The surface covered by this nanobody lay on the BEACH-type PH domain of human lipopolysaccharide-responsive and beige-like anchor protein. It ran across exposed β-strands, over a histidine-bearing loop and onto a hydrophobic patch formed partly by helices, with acidic side chains nearby.

Target sequence: NLAGPVSLSTPAQLVAPSVVVKGTLSVTSSELYFEVDEEDPNFKKIDPKILAYTEGLHGKWLFTEIRSIFSRRYLLQNTALEIFMANRVAVMFNFPDPATVKKVVNYLP

Starting binder: QLQLVESGGGLVQAGGSMRLSCAASRNSALHRGGWHRQAPGKQRELVAKILPHTLYYADSVKGRFTISRDNTKNTVYLQMNSLKVEDTAVYYCAARRWFKWQMYWGQGTQVTVSS

Predicted starting complex, target first:
């Protein structure tokens, strides 16, 4: 299922319409994926119905599915990326700092 | 709907080995595979799980059990060595697909370890 070793792994938040979830974004040579921090107390408080309808919690996206990537502000800081996929879905991740954003972009197509 | 089919259980003598298999339907891409077990009169417990880059084992099975997966067959395995009578339980496969938070469960397979 995964395409080999991880090139970059970083703390990240998945920013979804109804919820912001802490986890880890990992990038390989051909795909990226997001893994939820299930032990985070704030995650444990989230309504299960919200979780059922939140896509991307353990999402995996092939580089061939990525159409465009935009730097975005999150909470007035330039620390987020919005990634648009071939199927017209967008996903947004927030990172610890702008340097991490630049590093992540360097590993994406 | 993800369907999971366990196989490989049965009767084995203490000290022996057994391999459990869990095949997922339709080449479904799995985020997580895992094995849980429930002994008579006890609560179901996590035995092992396999995530994209993380393995977990319960303390009671570390060094004796190995979880693995075959991406081409969409199958999760549990190799159980040095089996003890205490390992007797119904073993359940549990898996989660990418993008879906729901956990899917197999029907279970009995493992009986005799002294």
């Amino acid at each position: 299922n995964l395409a080999g070793p991880v090139s970059l792994s970083t703390p990240a938040q998945l920013v979804a319409p109804s919820v912001v979830v802490k986890g880890t974004l990992s990038v390989t040579s051909s795909e990226l994926y997001f893994e939820v921090d299930e032990e985070d107390p704030n995650f444990k408080k989230i309504d299960p119905k919200i979780l059922a309808y939140t896509e991307g919690l353990h999402g995996k996206w092939l580089f061939t599915e990525i159409r465009s990537i935009f730097s975005r502000r999150y909470l007035l800081q330039n620390t987020a990326l919005e990634i648009f996929m071939a199927n017209r879905v967008a996903v947004m991740f927030n990172f610890p700092d702008p340097a991490t954003v630049k590093k992540v972009v360097n590993y994406l197509p | 709907q993800l369907q999971l089919v366990e196989s490989g259980g049965g009767l084995v003598q203490a000290g022996g080995s057994m391999r459990l298999s869990c095949a997922a339907s339709r080449n479904s891409a799995l985020h997580r595979g895992g094995w849980h077990r429930q002994a008579p009169g006890k609560q179901r417990e996590l035995v092992a799980k396999i995530l994209p880059h993380t393995l977990y084992y319960a303390d009671s099975v570390k060094g004796r059990f190995t979880i693995s997966r075959d991406n081409t067959k969409n199958t999760v395995y549990l190799q159980m060595n040095s089996l003890k009578v205490e390992d007797t339980a119904v073993y359940y496969c549990a898996a989660r697909r990418w993008f879906k938070w729901q956990m899917y469960w197999g029907q279970g397979t009995q493992v009986t370890v005799s002294s």

Residues are numbered sequentially along each chain, without an antibody numbering scheme. At the start, the binder's CDR2 rested against target Y33, while its CDR3 gathered around target H58. Every gain, loss and tie described here, like every structure, was computed rather than measured. Each mutant was built on the best design up to that point, called the template.

## Mutant 1: R97N and W101L

In the computational screen, the CDR3 changes R97N and W101L were together predicted to weaken binding. Binder R97 had only grazed target H58, whereas W101 had lain against target V36, E38, F43, L51, L57 and H58. The mutant could not be placed reliably. Leucine plausibly covered too little of this largely hydrophobic patch, although neither change was tested alone. The template stayed as it was.

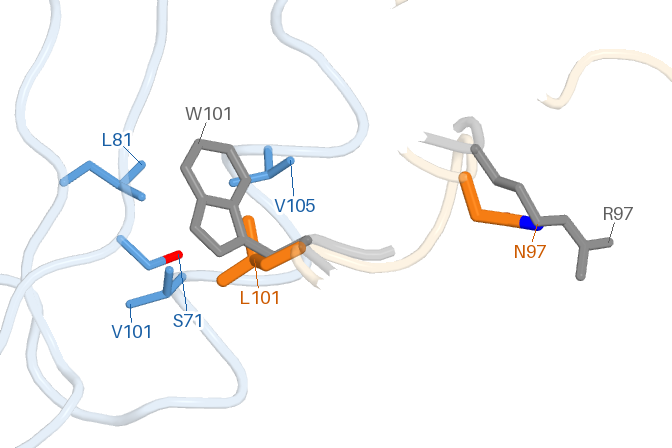
W101L and R97N near target S71, L81, V101 and V105, with the old binder laid onto the new pose, old side chains in gray, new ones in orange and target residues in blue. Throughout, dashed lines are the polar contacts of just the one model drawn; the text counts only contacts that most of the models share.

## Mutant 2: W98L

Against the template, W98L was predicted to make a poorer binder, and it was dropped. This CDR3 tryptophan had spanned target Y33, H58, G59 and K60. With no dependable pose for the mutant, one possible reading was that leucine gave up the ring's contacts and supplied nothing in exchange.

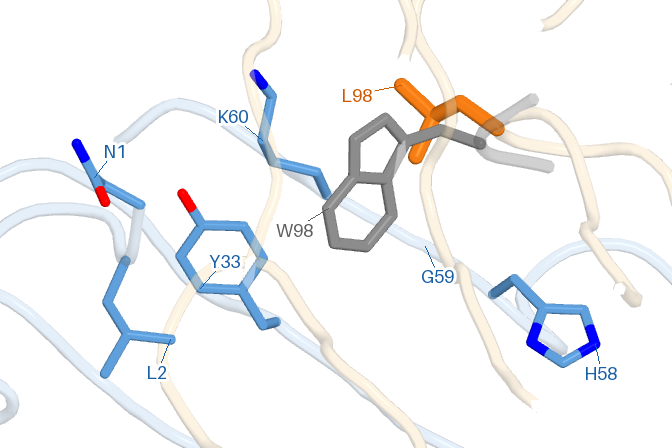
W98L with target N1, L2, Y33, H58, G59 and K60.

## Mutant 3: H53T and W101R

Following H53T and W101R, the modelled complex showed impaired binding, so neither was kept. Binder H53, in CDR2, had touched target V6 and hydrogen-bonded to target Y33. Threonine shortened that side chain, while arginine put a charge where W101 had met mostly nonpolar groups. Either could have contributed, and the new pose was uncertain.

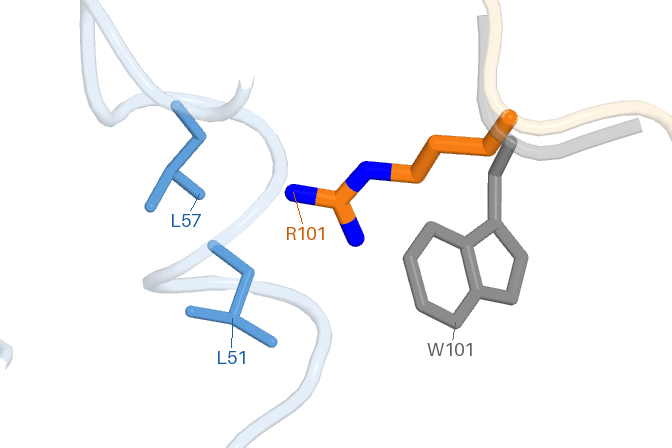
W101R near target L51 and L57, with the old binder laid onto the new pose.

## Mutant 4: W101S

Compared with the template, W101S was predicted to reduce affinity, though with some doubt, and it was set aside. No trustworthy pose emerged. Serine is far too small to stretch from target V36 and F43 to H58 as tryptophan had, so this single change tentatively supported a need for broad nonpolar surface here.

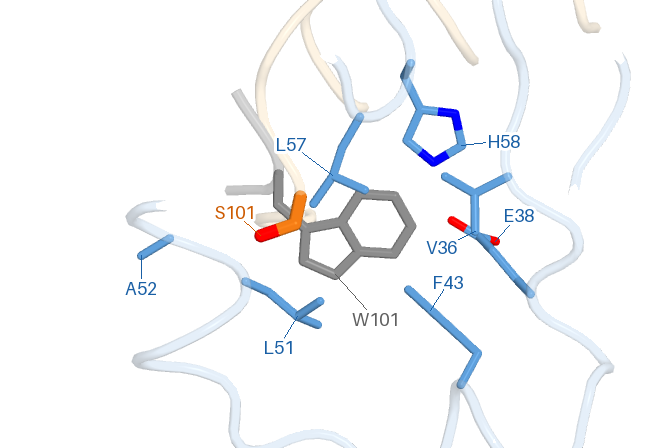
W101S with target V36, E38, F43, L51, L57 and H58.

## Mutant 5: F99L and K100N

The predictions suggested that F99L with K100N would render the binder less potent than the template, which was retained. In CDR3, F99 had formed a backbone-to-backbone hydrogen bond with target H58 and leaned on target G59, K60 and W61. Binder K100 had scarcely reached H58. Loss of the aromatic ring seemed the likelier cause, but the changes came together and the mutant's placement was unresolved.

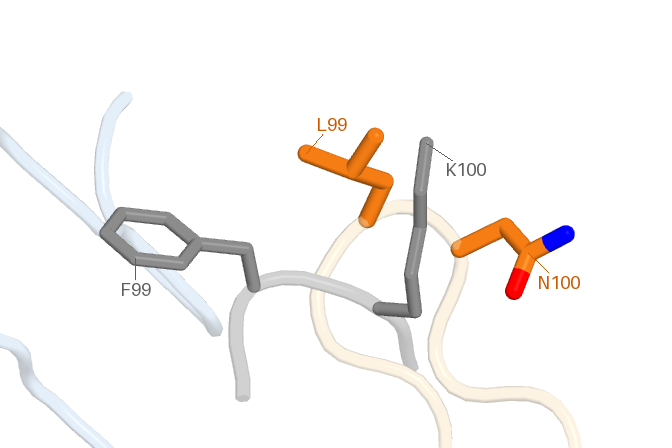
F99L and K100N, with the old binder laid onto the new pose and no target residue close enough to draw.

## Mutant 6: H31L

In the screen, H31L was predicted to leave binding about unchanged, and it was not adopted. Binder H31, in CDR1, had rested against target H58. The tie suggested that the binder's imidazole ring was dispensable, although the model was too uncertain to show what leucine touched.

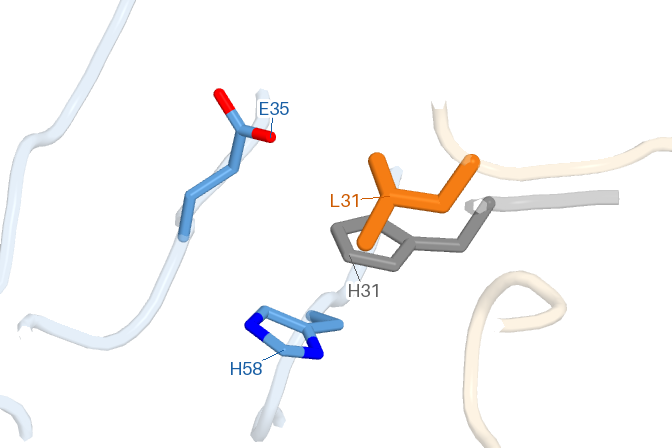
H31L with target E35 and H58.

## Mutant 7: L51H and W101R

Against the template, L51H with W101R was predicted to give a poorer binder, and both were discarded. The binder's L51, in CDR2, had only brushed target E35, so it had much less contact to lose than W101. The mutant had no reliable pose. Every mutant lacking W101 had fared worse or probably worse, which pointed to the tryptophan without clearing L51H.

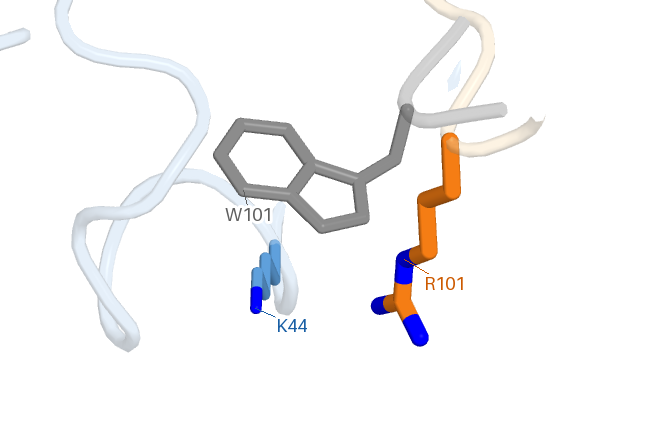
W101R near target K44, with the old binder laid onto the new pose.

## Mutant 8: H31T

Compared with the template, H31T was predicted to roughly preserve affinity, and histidine was kept. Whether threonine maintained the contact with target H58 could not be determined. A small polar residue had now tied just as a hydrophobic one had, suggesting a tolerant position.

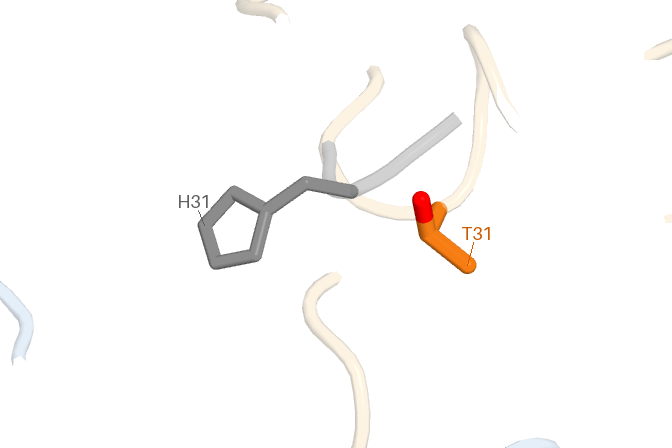
H31T, with the old binder laid onto the new pose and no target residue close enough to draw.

## Mutant 9: H31N

Following H31N, the modelled complex showed improved binding, and this mutant became the template. Asparagine sat against target H58 as histidine had, while binder W101 lost its contact with target E38. A compact amide might suit these polar surroundings, but the contacts did not explain the gain.

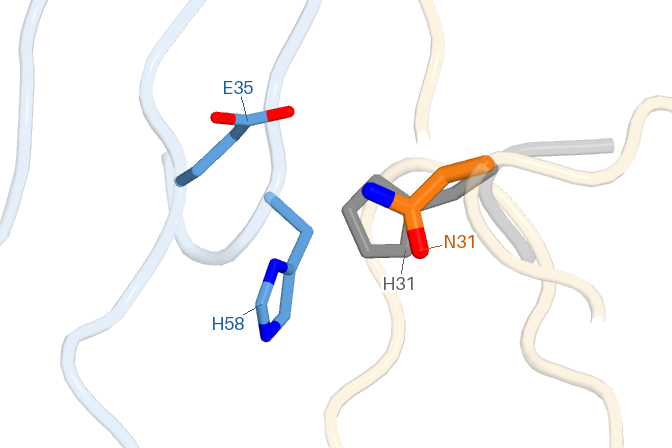
H31N with target E35 and H58.

## Mutant 10: P52V

P52V was expected to leave the binder about as potent as the template, and it was not carried forward. The CDR2 proline had touched target Y33 and shared a backbone hydrogen bond with target A3. Valine kept the Y33 contact and made a backbone hydrogen bond to target E35 instead.

The pose shifted, and binder N31 also bonded to E35. Binder H53 gave up target A3, V6 and its hydrogen bond to Y33 for contact with target T24 and a hydrogen bond to S26. These exchanges apparently balanced out.

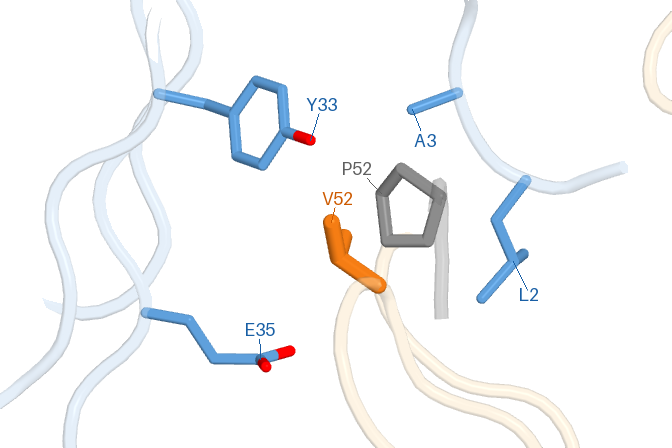
P52V with target L2, A3, Y33 and E35.

## Mutant 11: L51G

In the screen, L51G was predicted to make little difference to binding, so the template stood. There, binder L51 had pressed against target E35, which glycine hardly reached. As the pose shifted, E35 gained a hydrogen bond from binder N31 and a salt bridge from binder R32. Binder H53 met target T24 but lost target A3, V6 and its hydrogen bond to Y33. New polar contacts seemed to offset the losses.

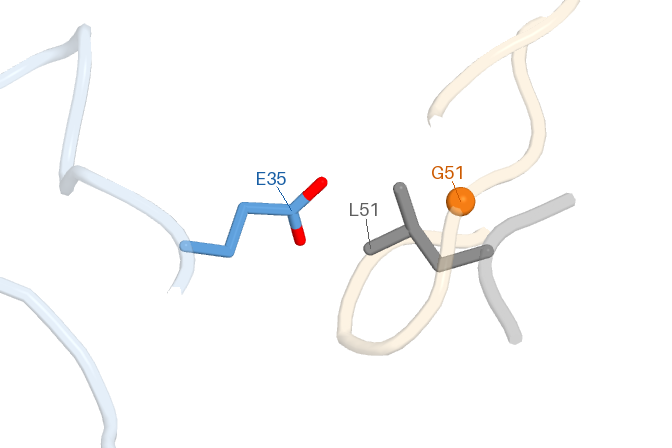
L51G with target E35.

## Mutant 12: H53W

Against the template, H53W was predicted to make a far poorer binder, and it was rejected. Histidine had fitted against target A3, V6 and Y33, hydrogen-bonding to Y33 and to the backbone of target G4. The mutant could not be positioned with confidence. Tryptophan is bulkier and lacks histidine's acceptor nitrogen, so it may have both crowded the site and disrupted its hydrogen bonding.

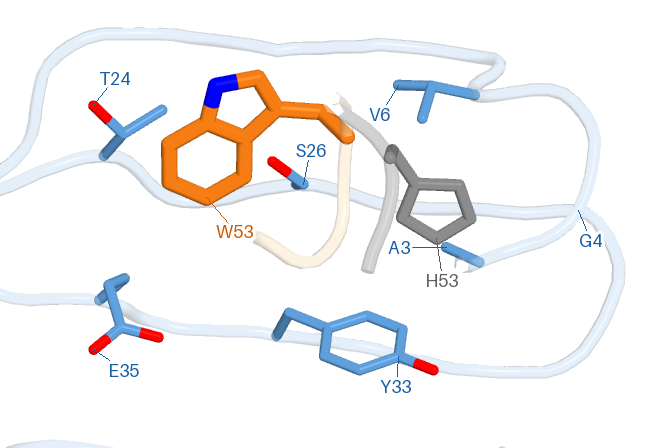
H53W with target A3, G4, V6, T24, S26, Y33 and E35.

## Mutant 13: W98N

Following W98N, the computed complex showed improved binding, making this mutant the template. Tryptophan had spread over target Y33, H58, G59 and K60, whereas asparagine touched K60 and hydrogen-bonded to its backbone. Leucine's side chain cannot form that bond, which might explain why the replacements fared differently, though they were made on different templates.

Elsewhere, binder P52 reached target K60, binder H53 swapped its hydrogen bond from target Y33 to E31, and binder R69 gained a backbone hydrogen bond to target N1. Binder F99 lost contact with target G59.

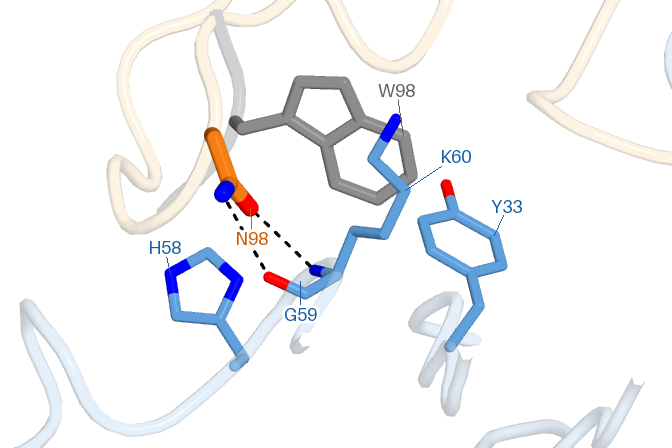
W98N with target Y33, H58, G59 and K60.

## Mutant 14: L51G and P52F

Compared with the template, L51G with P52F was predicted to enhance affinity greatly, and both were kept. Binder P52 had touched target Y33 and K60. Phenylalanine held those, added target L2, E35 and G59, and made a backbone hydrogen bond to E35. Binder G51 only skimmed target N1 and E35, where leucine had rested on the latter.

In the shifted pose, binder K49 formed a salt bridge with target E39, and binder H53 left target V6, T28 and E31 for T24 and a hydrogen bond to S26. Since L51G had tied on an earlier template, the ring's wider coverage was a plausible source of the gain. However, P52F was never tested alone, and glycine may have given it room.

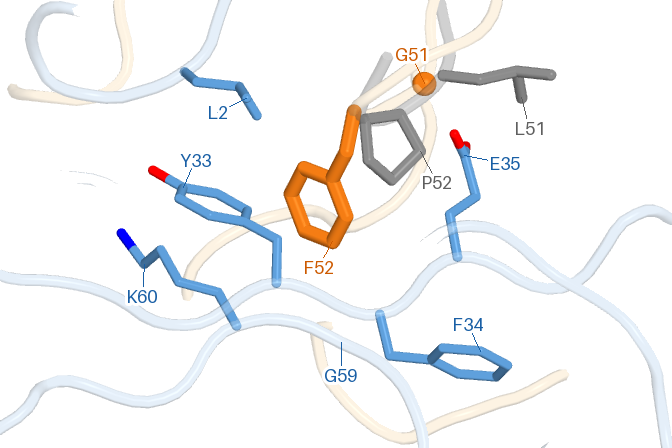
P52F and L51G with target L2, Y33, F34, E35, G59 and K60, the old binder laid onto the new pose.

## The best design and what the target favored

Mutant 14, carrying H31N, L51G, P52F and W98N, ranked highest. It had a confidently modelled interface and was predicted to bind far better than the starting binder.

Final binder: QLQLVESGGGLVQAGGSMRLSCAASRNSALNRGGWHRQAPGKQRELVAKIGFHTLYYADSVKGRFTISRDNTKNTVYLQMNSLKVEDTAVYYCAARRNFKWQMYWGQGTQVTVSS

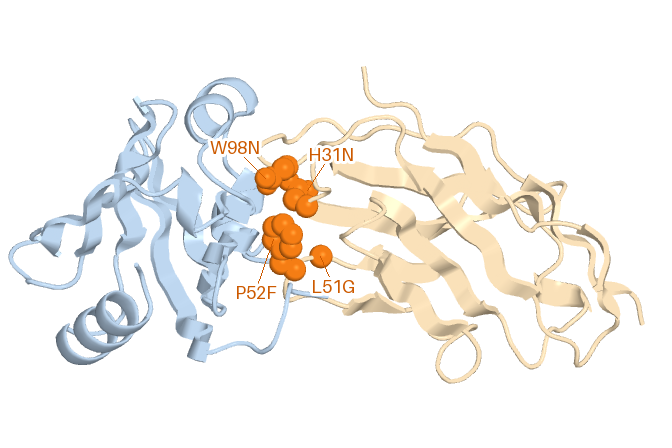
The whole final complex, with the target in pale blue, the binder in pale orange and side chains that differ from the start as orange spheres.

The predictions favored aromatic binder residues where the target offered broad contact: W101 on the patch around target V36, F43 and L51, F99 along target H58 to W61, and F52, paired with G51, over target Y33. Compact polar residues suited the positions among them, with N31 in CDR1, N98 bonding to the backbone of target K60, and H53 bonding to target S26 and E35. Binder T54 also bonded to E35, while binder R32, K49 and R96 supplied positive partners for the target's acidic E35, E38 and E39.

The predictions argued against tryptophan at binder position 53, leucine at 98, and replacing W101 or, less certainly, F99. They favored keeping the aromatic anchors and surrounding them with small hydrogen-bonding side chains and complementary charges.